# A nanobody against multidrug-efflux transporter 1 regulator

Target sequence: MENKKLFQIGDVAKMFHISVGSLRRYEQAGLLKPEYTDPETGYRYYSARQFEVLNTIRYLRVLDMPLGQIGEFLGNRDIDVIEAKLLNQKKLIEKKRRELETIECKI

Starting nanobody sequence: QLQLVESGGGLVQAGGSMRLSCAASGSIFFYQFGWHRQAPGKQRELVAAIAGDVTYDDDSVKGRFTISRDNTKNTVYLQMNSLKVEDTAVYYCARTAYVGGEFHDYWGQGTQVTVSS

Predicted starting complex, target first:
Amino acid sequence: MENKKLFQIGDVAKMFHISVGSLRRYEQAGLLKPEYTDPETGYRYYSARQFEVLNTIRYLRVLDMPLGQIGEFLGNRDIDVIEAKLLNQKKLIEKKRRELETIECKI
Amino acid sequence: QLQLVESGGGLVQAGGSMRLSCAASGSIFFYQFGWHRQAPGKQRELVAAIAGDVTYDDDSVKGRFTISRDNTKNTVYLQMNSLKVEDTAVYYCARTAYVGGEFHDYWGQGTQVTVSS
């Protein structure tokens, strides 16, 4: 069995540059359940293996994908579909970068 | 099929440095990678992990080991500095994927790191 190192919800939020509120919203939506919740305090902990799922949610949220659609992807994970969506986001970012460069030249 | 090939291990003096490489047969960008180690008689333990631009390093190696990646070479690295005899182990590269509601680990064959005093 792998090492079960656990991270508090606040530390995970800082690591992924997302809010604690977002992490709780992902749990409420069924996207990601904490690896462990302390029965005495209710405090949430995540494991390192969950970083893949958190990173995927973070990238799909940048694409403005609704949480319901993200849940569908996570439930039917298809790596090729995820890669295609992230490649599309890369194209949108490149287009925006070119637009910003044009604005910089005019000022 | 995904293949992970570790390299860069060997013998090194305590206090020295070494870089391990994990070459993947496919894209590494969208996945979590980790370096694990197993010393004789001990359980395999996660040493460092990377997912996107987020990294983790275990307390036992904190400040000494750095995981990184080069997406153009499909390669994940572990830079190990200030090595101690206690770091002697077989080091494994692993990819973790969440597929069909379960976590799946793909393991390399491992590379031996031996730190002598």
């Amino acid at each position: 069995m792998e090492n079960k190192k656990l991270f508090q919800i606040g530390d995970v939020a800082k690591m992924f540059h997302i809010s604690v509120g977002s992490l709780r919203r992902y749990e409420q939506a069924g996207l990601l359940k904490p690896e462990y919740t302390d029965p005495e305090t209710g405090y949430r902990y995540y494991s390192a293996r969950q970083f893949e799922v958190l990173n995927t949610i973070r990238y799909l949220r940048v694409l403005d994908m609704p949480l319901g659609q993200i849940g569908e992807f996570l439930g039917n994970r298809d790596i090729d579909v995820i890669e295609a969506k992230l490649l599309n986001q890369k194209k949108l970012i490149e287009k925006k970068r070119r637009e910003l460069e044009t604005i910089e030249c005019k000022i | 099929q995904l293949q992970l090939v570790e390299s860069g291990g060997g013998l090194v003096q305590a206090g020295g440095s070494m870089r391990l490489s994990c070459a993947a047969s496919g894209s590494i960008f969208f996945y979590q990678f980790g370096w694990h180690r197993q010393a004789p008689g001990k359980q395999r333990e996660l040493v460092a992990a990377i997912a996107g631009d987020v990294t983790y390093d275990d307390d036992s190696v904190k400040g000494r080991f750095t995981i990184s990646r080069d997406n153009t070479k499909n390669t994940v690295y572990l830079q190990m500095n200030s090595l101690k005899v206690e770091d002697t182990a077989v080091y494994y590269c692993a990819r973790t994927a969440y597929v069909g509601g379960e976590f799946h680990d793909y393991w390399g064959q491992g590379t031996q790191v031996t730190v002598s005093s």

The target, multidrug-efflux transporter 1 regulator from the Terrabacteria group, presented a mostly helical site. The nanobody's CDR1 loop met target Glu52, Tyr59, Ile79, Glu83 and Leu86. CDR2 covered the nonpolar target residues Phe7, Met15, Phe16 and Phe51, while CDR3 lay along target Arg49, Gln50, Val53 and Arg77. Numbering is sequential along each chain and follows no antibody scheme.

All structures and binding effects described here were computed, not measured. Each step applied one or more swaps to the current lead, the best design up to that point.

## The three loops

Step 1 made the swap Val99Met, and predicted binding was essentially unchanged. In CDR3, valine had grazed target Arg77 and Ile79, whereas the longer methionine rested against Arg77. The closer contact brought no evident benefit, and the starting design remained the current lead.

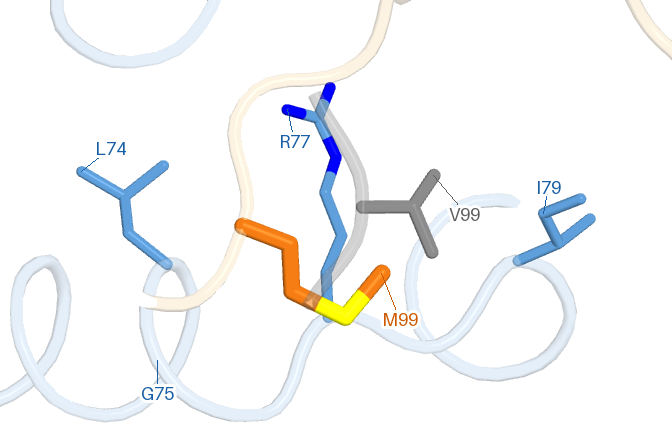
Val99Met is shown with the old side chain in gray, the new one in orange, and target Leu74, Gly75, Arg77 and Ile79 in blue. In every panel, a dashed line is a polar contact in that particular model; the text goes by what most predictions agree on, which may be fewer bonds.

Step 2 combined Phe30Asn, Thr55Tyr and Thr96Trp, one in each loop, and was computed to be unfavorable. Phe30 had lain against target Leu86, while Thr55 had brushed target Met15 and Thr96 target Arg49 and Glu52. The variant could not be placed reliably and was dropped. Lost nonpolar contact or crowding by the new rings may have been responsible.

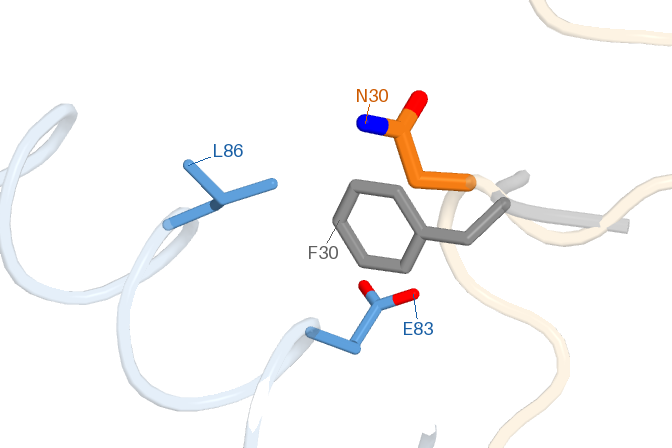
Phe30Asn is shown with target Glu83 and Leu86.

In step 3, Val54Tyr, Thr96Asp and Tyr98Arg together reduced predicted binding. Val54 had sat against target Met15 and Phe16, and Tyr98 against target Val53, its backbone hydrogen-bonded to target Arg77. No dependable model emerged, and the swaps were discarded. The new charges or the bulk at position 54 may have suited these surroundings poorly.

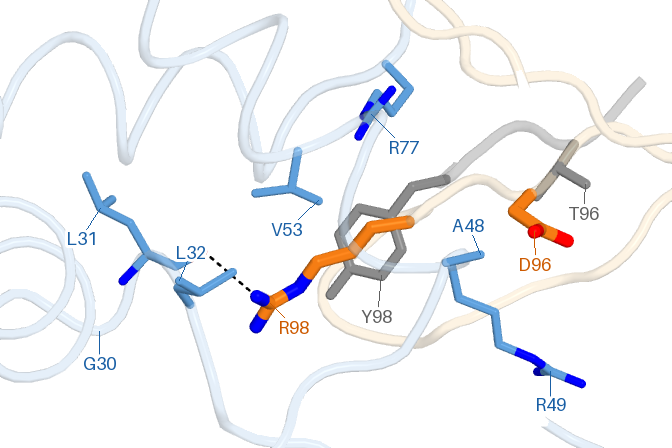
Tyr98Arg and Thr96Asp appear with target residues including Arg49, Val53 and Arg77.

Step 4 introduced Gln32Tyr, Ala51Thr and Asp105Asn, for a predicted loss. Gln32 in CDR1 had hydrogen-bonded to the backbone of target Ala48 and Glu52, Ala51 in CDR2 had touched target Phe51, and Asp105 in CDR3 had lacked a steady partner. The variant was set aside with its binding geometry uncertain, and no single swap could be blamed.

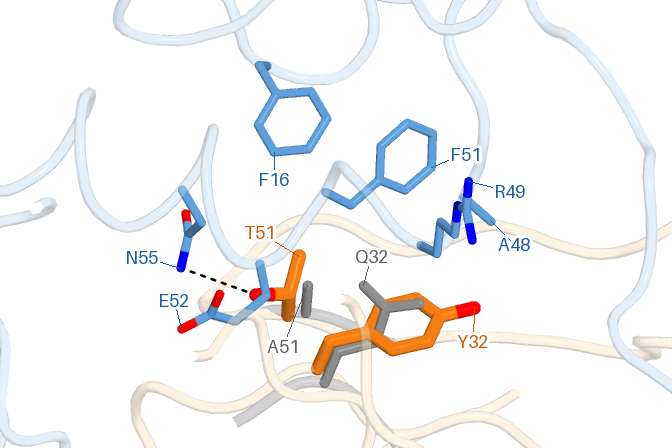
Gln32Tyr and Ala51Thr appear with target residues including Ala48, Phe51, Glu52 and Asn55.

With Val54Tyr and Asp105Tyr, the step 5 variant was predicted to bind worse. It too lacked a reliable model and was dropped. Both variants carrying Tyr54 had now lost ground, suggesting that the surface at target Met15 and Phe16 preferred compact valine, although that swap was never isolated.

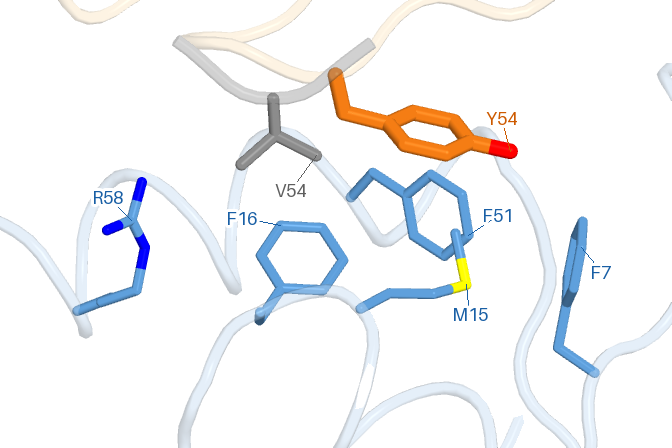
Val54Tyr is shown with target Phe7, Met15, Phe16, Phe51 and Arg58.

Step 6, Phe30Ile, left predicted binding about the same. Isoleucine preserved the CDR1 contact with target Leu86, so nonpolar character seemed sufficient there without a ring. The current lead kept phenylalanine.

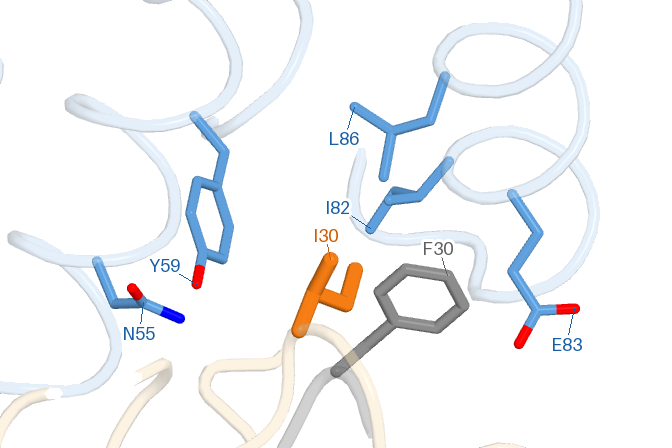
Phe30Ile appears with target residues including Tyr59, Glu83 and Leu86.

## The base of CDR3

Asp105Pro, in step 7, was computed to be neutral. Neither residue engaged the target steadily. Binder Tyr98 gained contact with target Gln50 and a hydrogen bond from its own backbone to target Glu52, but these yielded no net advantage, and the swap was not retained.

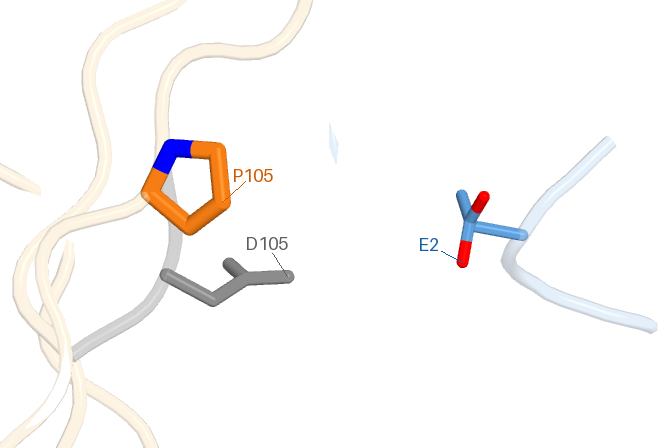
Asp105Pro is shown with target Glu2.

Step 8 tried Thr96Ala, with no appreciable change in predicted binding. Threonine had skimmed target Arg49 and Glu52, and alanine skimmed only Glu52. The hydroxyl apparently contributed little, though Thr96 stayed in the current lead.

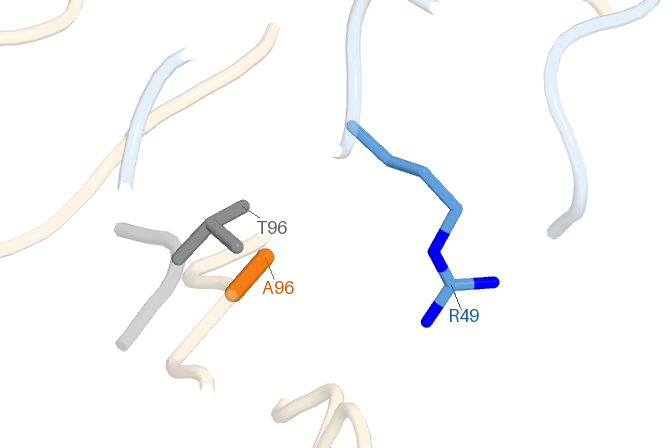
Thr96Ala is shown with target Arg49.

## CDR2 and the body of CDR3

In step 9, Ala51Lys was predicted to impair binding. Alanine had fitted against target Phe51, whereas the lysine variant found no well-defined position on the target and was dropped. A long, charged side chain was probably hard to accommodate beside that ring.

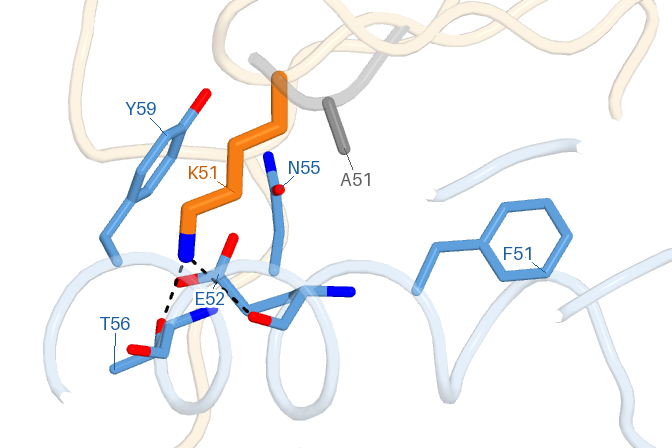
Ala51Lys appears with target residues including Phe51, Glu52 and Asn55.

Step 10 paired Tyr56Ile with Val99Gly and produced a large predicted gain. Tyr56 had lain against target Lys5 and Phe7; isoleucine instead met Phe7, Ala48 and Phe51, a nonpolar patch suited to a branched hydrocarbon. Gly99 made only glancing contact, with target Leu74 and Arg77. Binder Tyr98, however, reached target Leu74 and formed a backbone hydrogen bond to target Glu52, while binder Asp105 gained a salt bridge to target Arg49. Glycine may have let CDR3 settle differently, but the contributions of the swaps could not be separated. Both passed into the current lead.

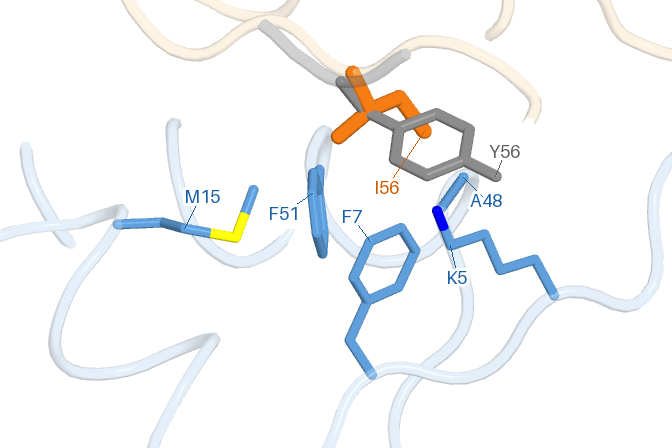
Tyr56Ile is shown with target Lys5, Phe7, Met15, Ala48 and Phe51.

Step 11 brought in Gly26Glu, Tyr98Pro and Gly100Asp, and predicted binding was greatly reduced. Gly26 had made no lasting contact, but Tyr98 had engaged target Glu52, Val53 and Leu74, and Gly100 had shared a backbone-to-backbone hydrogen bond with Leu74. The variant gave no trustworthy complex and was discarded. Proline removes both the aromatic ring and the backbone NH, and aspartate is less flexible than glycine, so either could have disturbed CDR3.

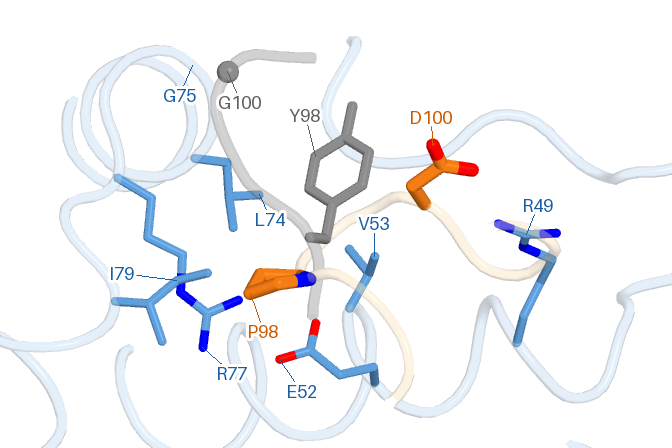
Tyr98Pro and Gly100Asp are laid onto the earlier design's pose, with target residues including Glu52, Val53 and Leu74.

Ile56Tyr and Phe103Tyr, in step 12, were computed to be unfavorable. Tyr103 in CDR3 kept the contacts with target Arg49, Gln50 and Val53 and added a hydrogen bond to Gln50. Tyr56 returned to target Lys5 and Phe7, giving up Ala48 and Phe51. Binder Val54 also lost target Phe51, and binder Asp105 its salt bridge. Poorer coverage of the nonpolar patch plausibly outweighed the new bond, and neither swap was kept.

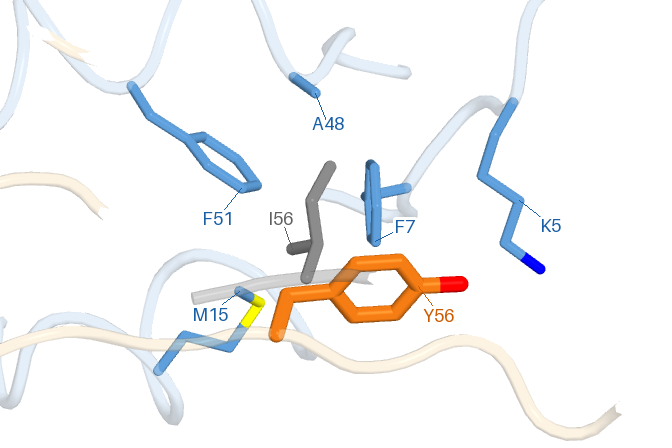
Ile56Tyr is shown with target Lys5, Phe7, Met15, Ala48 and Phe51.

Step 13 made the single swap Asp57Trp, which improved predicted binding. Aspartate had held no steady contact, whereas the backbone of Trp57 hydrogen-bonded to target Lys5. The ring had no evident partner, so the benefit may have come from a shift in CDR2 or removal of the charge. This variant became the current lead.

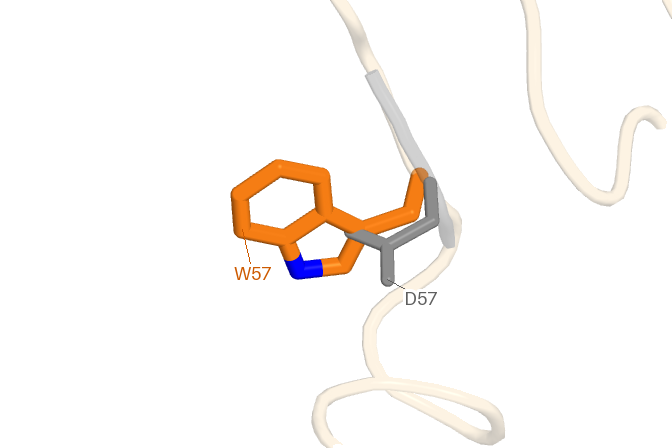
Asp57Trp is shown with no target residue close enough to be drawn.

In step 14, Ile56Tyr with Phe103Leu gave a large predicted loss. Tyr56 again gave up target Ala48 and Phe51, and Leu103 held target Arg49 but no longer Gln50 or Val53. In CDR1, Gln32 gained a hydrogen bond to the backbone of target Glu52, but Phe30 lost target Lys90, and Tyr31 lost target Leu86 and its bond to the backbone of target Glu83. Comparison with step 12 hinted that a ring at position 103 mattered, although the two variants came from different leads. The swaps were rejected.

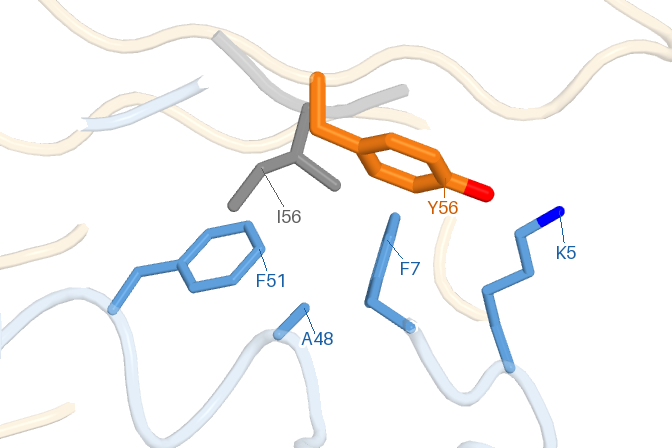
Ile56Tyr appears with target Lys5, Phe7, Ala48 and Phe51.

## CDR1 and its border with CDR2

Step 15 combined Gln32Leu, Ala51Thr and Trp57Tyr, and the variant was predicted to bind better. Leu32 gave up glutamine's hydrogen bond to the backbone of target Ala48 and lay against target Arg49 and Glu52. Thr51 kept the contact with target Phe51 while also touching and hydrogen-bonding to target Asn55, as its methyl and hydroxyl groups would allow. Tyr57 only brushed target Lys5, and target Glu83 lost a hydrogen bond with binder Tyr31 and a salt bridge with binder Arg95. The new fit at positions 32 and 51 may have outweighed these losses, but no swap was isolated, and Ala51Thr had also belonged to the unfavorable step 4. All three entered the current lead.

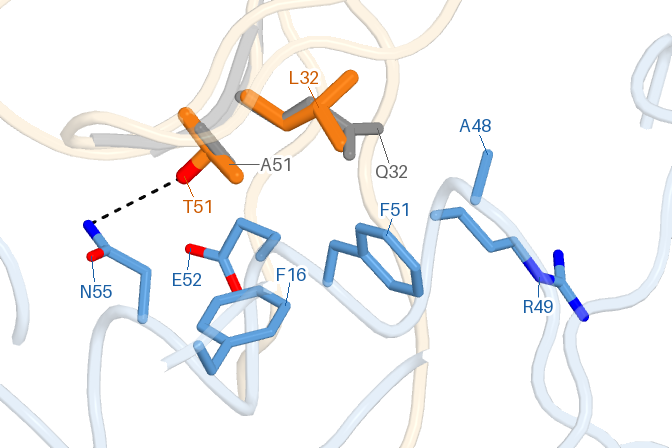
Gln32Leu and Ala51Thr appear with target residues including Arg49, Phe51, Glu52 and Asn55.

Step 16, Phe29Trp, reduced predicted binding. Phenylalanine had nestled against target Tyr59 and Lys90, whereas tryptophan merely grazed Tyr59. The larger ring apparently could not occupy the same space, and Phe29 was retained.

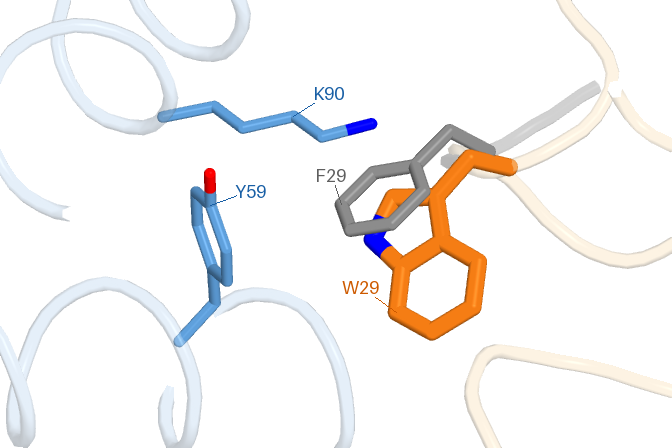
Phe29Trp is shown with target Tyr59 and Lys90.

## The whole interface

The best design came from step 15 and was predicted to bind far better than the start. Its net swaps were Gln32Leu, Ala51Thr, Tyr56Ile, Asp57Tyr and Val99Gly.

Final nanobody sequence: QLQLVESGGGLVQAGGSMRLSCAASGSIFFYLFGWHRQAPGKQRELVAAITGDVTIYDDSVKGRFTISRDNTKNTVYLQMNSLKVEDTAVYYCARTAYGGGEFHDYWGQGTQVTVSS

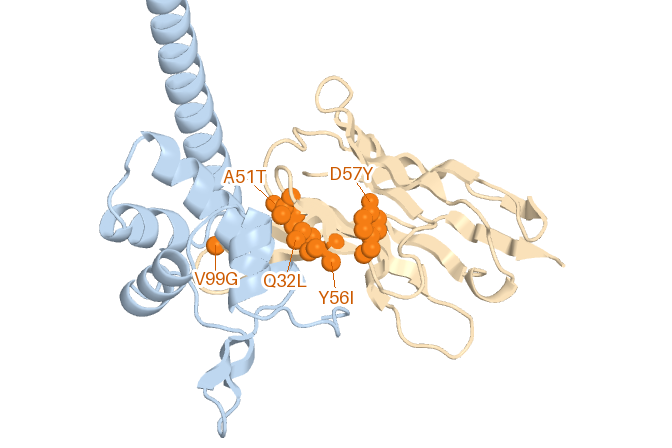
The final complex is shown with the target in pale blue, the binder in pale orange, and side chains that differ from the start as orange spheres.

The predictions favored compact CDR2 side chains over the target's nonpolar patch at Phe7, Met15, Phe16 and Phe51: binder Ile56, Val54 and Thr51, the last also bonding to target Asn55. Binder Asp53 and Asp59, never varied, supplied salt bridges to target Arg58 and Lys5. In CDR1, the favored pattern was phenylalanine at 29, a nonpolar residue at 30 and leucine at 32. In CDR3, it was aromatic rings at 98 and 103 around target Val53, with glycines at 99 and 100 near target Leu74.

The predictions disfavored tryptophan at binder position 29, lysine at 51 and, relative to tryptophan, aspartate at 57. On the weaker evidence of combined swaps, they also argued against tyrosine at 54 or 56 and against removing the rings at 98 and 103.